Engineer: What surface does this minibinder cover on its target, a DUF4416 family protein from Aquificota?

The target sequence is: MKSLLLFALMWKDKENLEKVENHLKKFYGQFLIETAPFELPYSKYYFEEMGYPLFKKFVAVNYLTTHLNLANIKKHCMFIEDKYRNNRNRTVNIDPILVDEEKVLVATKKYRGNRIQIDKDIFVEIELWYHDKEFKSFLWTYLDYKENTEFFKKARKLLKKLKKEGKTS

The starting binder is: MFDKLSKEQQDKVLDIMFKLNNLNKFAALYSILEQGSDEVVESLVKDGTISKEDGEFMKKVVKELR

The predicted pose of the binder on its target:
């Protein structure tokens, strides 16, 4: 079962964002599509650590993987974040996202009752589900995911194209 | 991460891990640190993933994390 790798990139420091993007591109592959940057609404958790204003975007990467790798990709994202900390605080936050034909999954270190543990201190949350030709949200879905369902729909189409190309090659 | 390590050791761990270009190799080295097992270090040295010197450093770090 193949999924397309995406990242939610959130930054205070644009120079460090560019370094993170270059590393992700070298490791995983080129960015196929991305959103324009948007300003993050108030978040006590992120604003206390990283400051404000914070900016965020979603990127889809030319990398097919499976749900089995999500925890290790999250661990890798955390190692990349650690490189660019200022004191103990992140300057870039990297959340790995998997899009398959039916759902959008995000990995996180924060537990909530709707999240499933997939490794030590790593949880997965379904943010969107594909039904009736659209990505639908849940009660718990993050606002930025709800506002970007068309982007995730584009990522789903890219996944389907890449899966067909891999089968015929 | 790995609060038991000195900052110098943490920085070196990060440097070694950042040189990796394959998720399976990253996961293998990460599990050595997380689980305190050095079973795969020699195979990673033999296949050229990490240098012999870096392999010895990782074995030392694993002992400190246990």

Analyst: It covers a mostly helical patch where aromatic and aliphatic side chains lie among polar and charged ones. The binder faces it with its first two helices and its N-terminal loop. Nothing here is measured in a lab: the structures are computed, and each effect is judged by a prediction model's interface score.

Engineer: With the starting binder as the baseline, what does Q10V+N22D+Y30N do?

Analyst: Binder Q10 has no steady contact, N22 grazes target F27, and Y30, in helix 2, rests against target K75 and F79. Predicted binding is far weaker, and the mutant cannot be placed reliably. Asparagine probably cannot replace the tyrosine ring's broad contact, though the other edits may contribute.

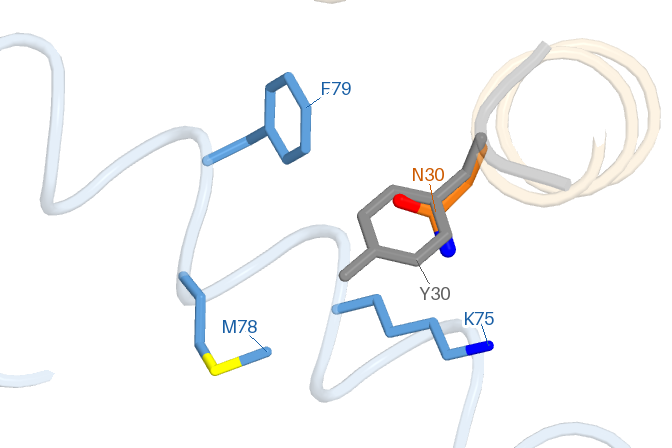
Y30N on the baseline pose near target K75, M78 and F79, with the old side chain gray, the new one orange and target residues blue. Only one of the repeated predictions is pictured each time, with dashes for its possible hydrogen bonds; the text follows the consensus of the predictions, so the two can differ.

Engineer: How about M1Y+F2M+E34Q?

Analyst: Binder M1 and F2 both touch target F79. E34 forms a salt bridge with target K75 but also sits near the like-charged D119. This mutant is far inferior by the score, with no dependable pose. Glutamine removes the repulsion and the salt bridge together, and that cost cannot be separated from reshaping the N-terminus.

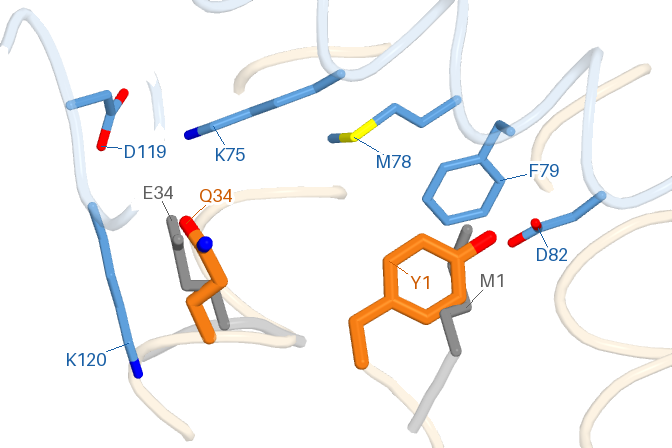
M1Y+E34Q on the baseline pose, with target residues including K75, F79 and D119.

Engineer: And L14F+I50L+E64K?

Analyst: Binder L14, in helix 1, lies against target F79 and D82, while I50 and E64 make no lasting contact. The mutant is expected to be a much stronger binder and becomes the baseline. F14 keeps both contacts and adds target K83. Elsewhere, binder D3 gains a salt bridge with target R88, and E34 no longer sits close to D119. The larger ring plausibly fills the space between F79 and the lysine's hydrocarbon stem, although the three edits share the credit.

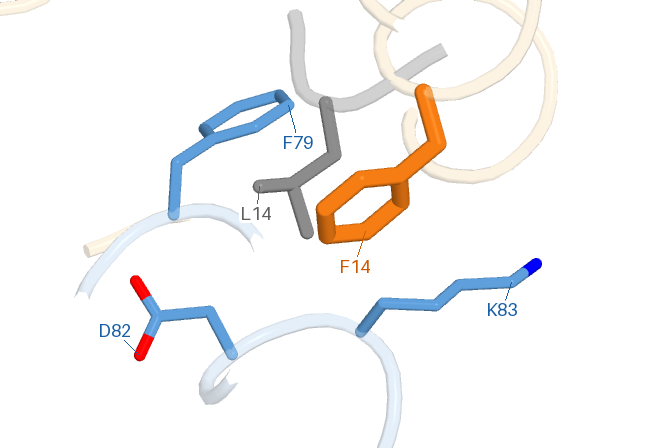
L14F beside target F79, D82 and K83.

Engineer: What happens with K19D+N24K+G36S?

Analyst: None of these binder residues, in helix 1, helix 2 and a loop respectively, steadily touches the target. Predicted binding drops sharply, and the binder's position becomes uncertain. The contacts do not explain it.

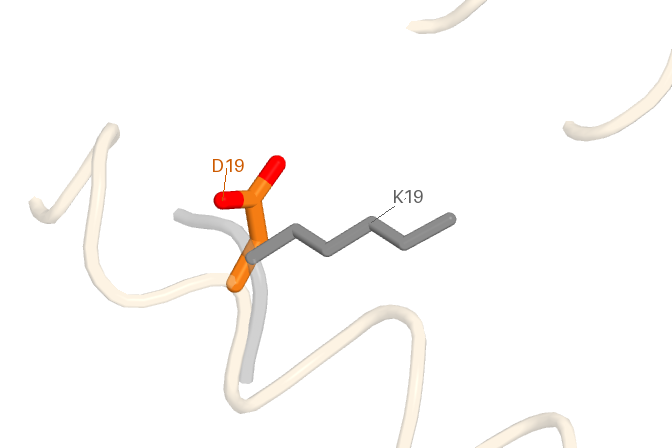
K19D on the baseline pose, with no target residue near enough to draw.

Engineer: What about M17I+F18I, in helix 1?

Analyst: Binder M17 leans on target F79, and F18 nestles among target H23, F79, I80 and K83. By the score the mutant is far inferior, and no trustworthy pose emerges. Isoleucine is still hydrophobic, but it is shorter and branches near the backbone, so it may lack the reach of either original.

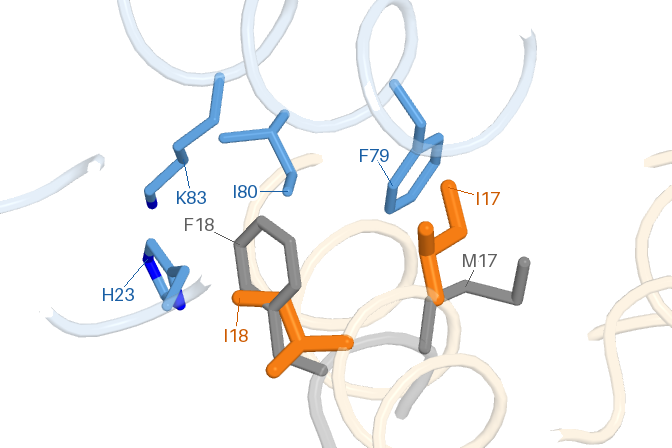
M17I+F18I on the baseline pose, with target H23, F79, I80 and K83.

Engineer: How does F14L+F18P fare?

Analyst: Binder F14 covers target F79, D82 and K83, and F18 fills the neighboring site by H23 and I80. A much weaker binder is expected, with no reliable placement. Leucine at 14 is compatible with the starting pose, so proline is the likelier culprit: it removes a ring and a backbone hydrogen bond donor from the helix.

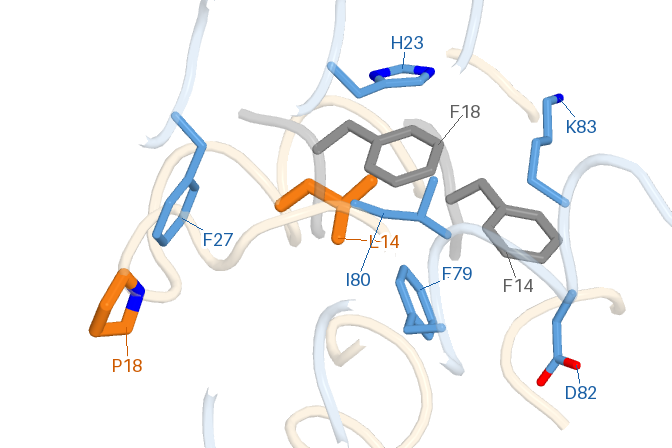
F14L+F18P on the baseline pose, with target residues including H23, F79, I80 and K83.

Engineer: And F14W+F18E, at the same positions?

Analyst: These replace the same two rings around target F79 and K83. Predicted binding is weaker. Binder W14 gives up D82 and touches target H23, F79, I80 and K83, the very residues F18 contacts in the baseline. E18 touches only H23 and hydrogen-bonds to it. Tryptophan seems to compensate partly for the missing ring, but two phenylalanines appear to cover this surface better.

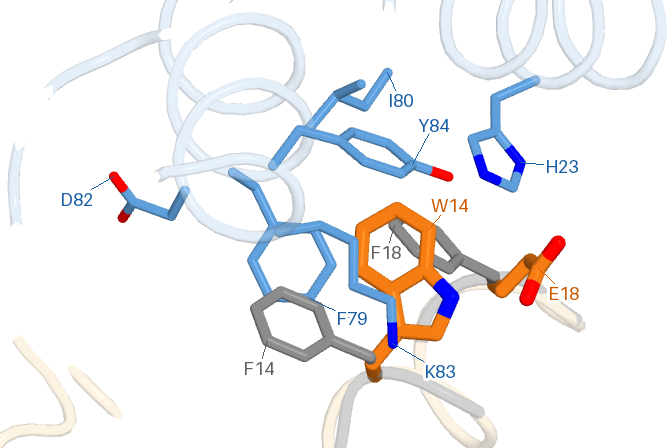
F14W+F18E, with target residues including H23, F79, I80 and K83.

Engineer: What does V13W+F26Y do?

Analyst: Binder V13 meets target F79 from helix 1, while F26 sits against target K75, H76 and F79 from helix 2. The mutant is far inferior by the score and has no convincing pose. Tryptophan may crowd a space suited to valine, or the tyrosine hydroxyl may be buried without a partner.

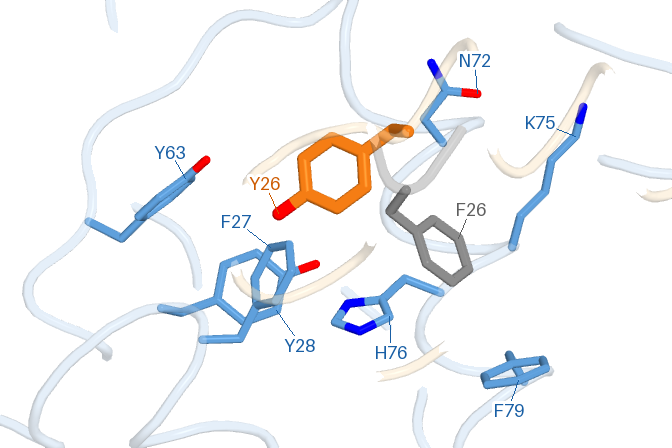
F26Y on the baseline pose, with target residues including K75, H76 and F79.

Engineer: How about I16L+L44K?

Analyst: Binder I16, in helix 1, and L44, in helix 3, have no steady target partners. Predicted binding is stronger, so both edits join the baseline. Neither new residue gains a contact. Leucine generally favors helices more than isoleucine does, so an effect on the binder's own fold is possible, but the contacts give no explanation.

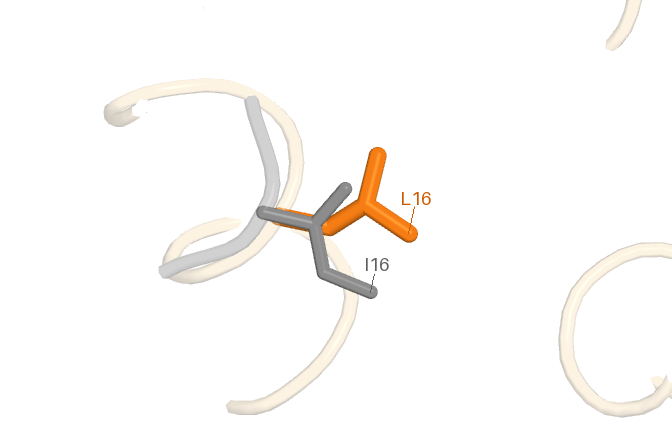
I16L, with no target residue close enough to show.

Engineer: What about K19D+N24K, leaving G36 alone?

Analyst: Neither binder position holds a steady contact. The mutant is expected to be a far weaker binder. The new side chains also stay off the target, but binder L23 loses a contact it has in this baseline with target F27. Changing the charges on either side of the loop between helices 1 and 2 may disturb how L23 is presented.

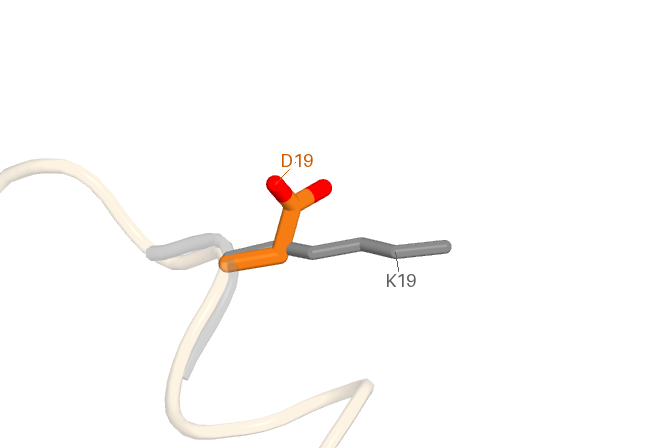
K19D, with no target residue within drawing range.

Engineer: And N24K+G36S+M58F?

Analyst: Binder N24, G36 and M58, which is in helix 4, all lack lasting target contacts. By the score this is far inferior. The replacements make none either, yet the pose shifts and binder A27 loses target N72. N24K recurs in three heavily penalized mutants, which makes it a suspect, though it never appears alone.

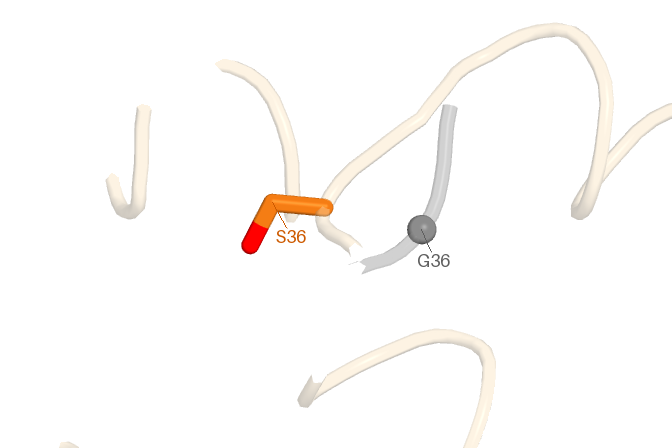
G36S, with the old binder laid onto the new pose and no target residue near enough to draw.

Engineer: What comes of N21E+E34D?

Analyst: Binder N21, in a loop, brushes target F27, and E34 pairs with target K75. The prediction is for weaker binding. E21 still only brushes F27, while D34 loses the salt bridge. Aspartate keeps the charge but is one carbon shorter, so it probably cannot reach the lysine.

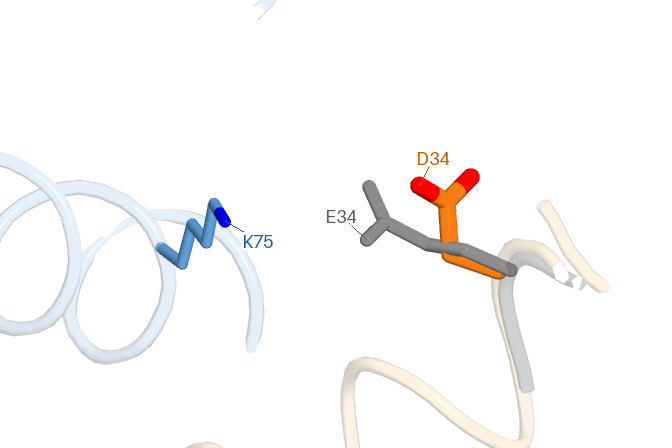
E34D near target K75.

Engineer: How does V13F+F14K do?

Analyst: Binder V13 and F14 both contact target F79, with F14 extending to D82 and K83. Predicted binding is much weaker, and the pose is unresolved. Lysine puts a positive charge near target K83 where a ring suits the surface, and phenylalanine at 13, like tryptophan, may be too bulky.

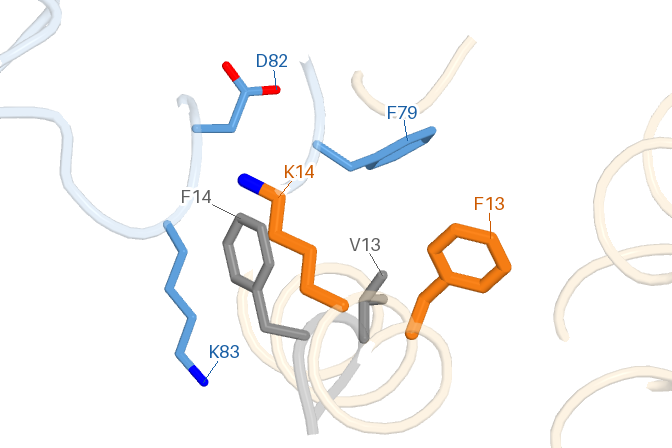
V13F+F14K, with target F79, D82 and K83.

Engineer: What about D3E+M58F?

Analyst: In this baseline binder D3, in the N-terminal loop, no longer holds target R88 steadily, and M58 has no target partner. The mutant is superior by the score, and both edits are carried forward. E3 forms a salt bridge with R88, while F58 stays off the target. Glutamate's extra reach is a plausible reason, though F58 could help within the binder. The result also suggests that M58F is not enough to explain the loss with N24K+G36S+M58F.

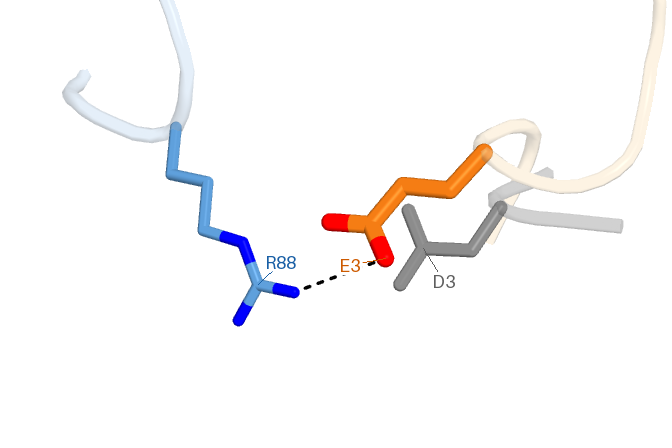
D3E beside target R88.

Engineer: And M17I+F18I+Y30N?

Analyst: All three binder residues touch target F79, with F18 also reaching H23, I80 and K83, and Y30 reaching K75. A far weaker binder is expected, and it cannot be positioned with confidence. Each edit also appears in an earlier mutant with that result. Trimming both helices probably leaves too little nonpolar surface against F79.

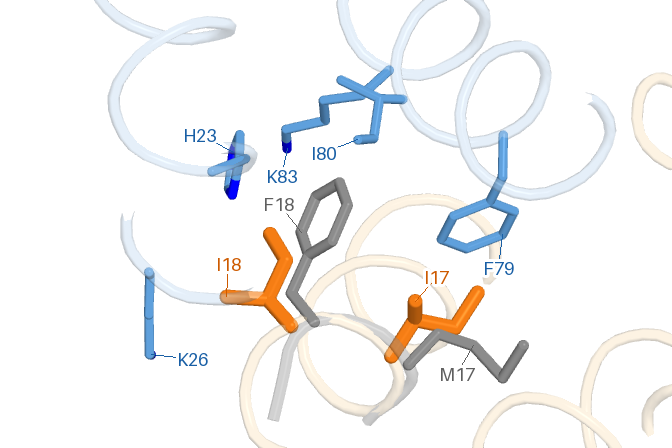
M17I+F18I on the baseline pose, with target H23, K26, F79, I80 and K83.

Engineer: What does E3K+F14G do?

Analyst: Binder E3 pairs with target R88, and F14 lies across target F79, D82 and K83. Predicted binding falls steeply. K3 has no steady partner, and G14 only skims F79. Binder V13 and Y30 also lose F79, and F18 loses I80. Charge reversal rules out the salt bridge, while glycine likely leaves a gap and loosens helix 1.

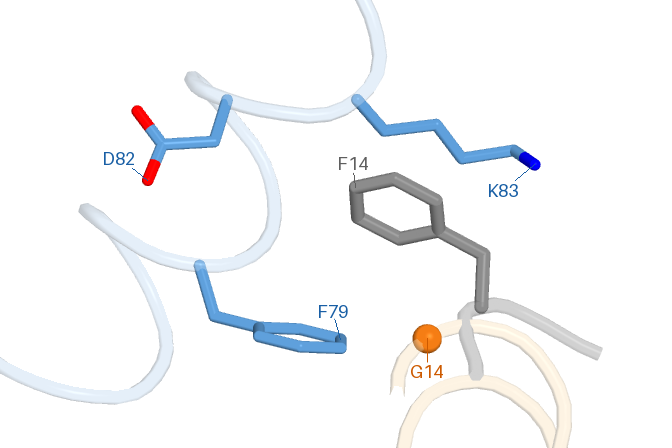
F14G, with target F79, D82 and K83.

Engineer: Which design is best overall?

Analyst: It is the baseline carrying D3E+L14F+I16L+L44K+I50L+M58F+E64K. It is expected to be a far stronger binder than the start, and its predicted interface is confident.

Its sequence is: MFEKLSKEQQDKVFDLMFKLNNLNKFAALYSILEQGSDEVVESKVKDGTLSKEDGEFFKKVVKKLR

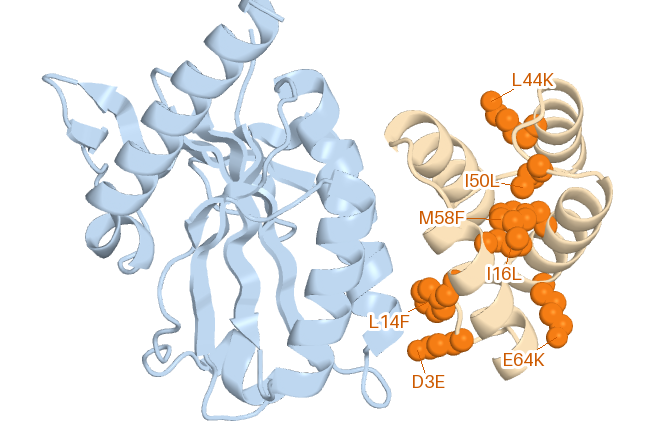
The whole final complex, with the target pale blue, the binder pale orange and side chains that differ from the start as orange spheres.

Engineer: So what does this target want from a binder?

Analyst: The predictions favor a hydrophobic cluster around target F79, supplied by binder F2, V13, F14, M17, F18, F26 and Y30. They favor phenylalanine at 14 and 18, where the rings also cover target K83, along with a compact residue at 13, a long flexible one at 17, and aromatics at 26 and 30. Binder L23 and A27 extend the interface to target N72, with L23 also meeting F27, N69 and I73. At the edges, glutamates at binder 3 and 34 have the charge and length to reach target R88 and K75.

Because the edits come in groups, the warnings for individual positions are inferences. The predictions disfavor shrinking or charging the cluster, putting proline or glycine in helix 1, adding bulk at 13, and shortening or reversing the edge glutamates. They also disfavor K19D+N24K, even though neither position steadily touches the target.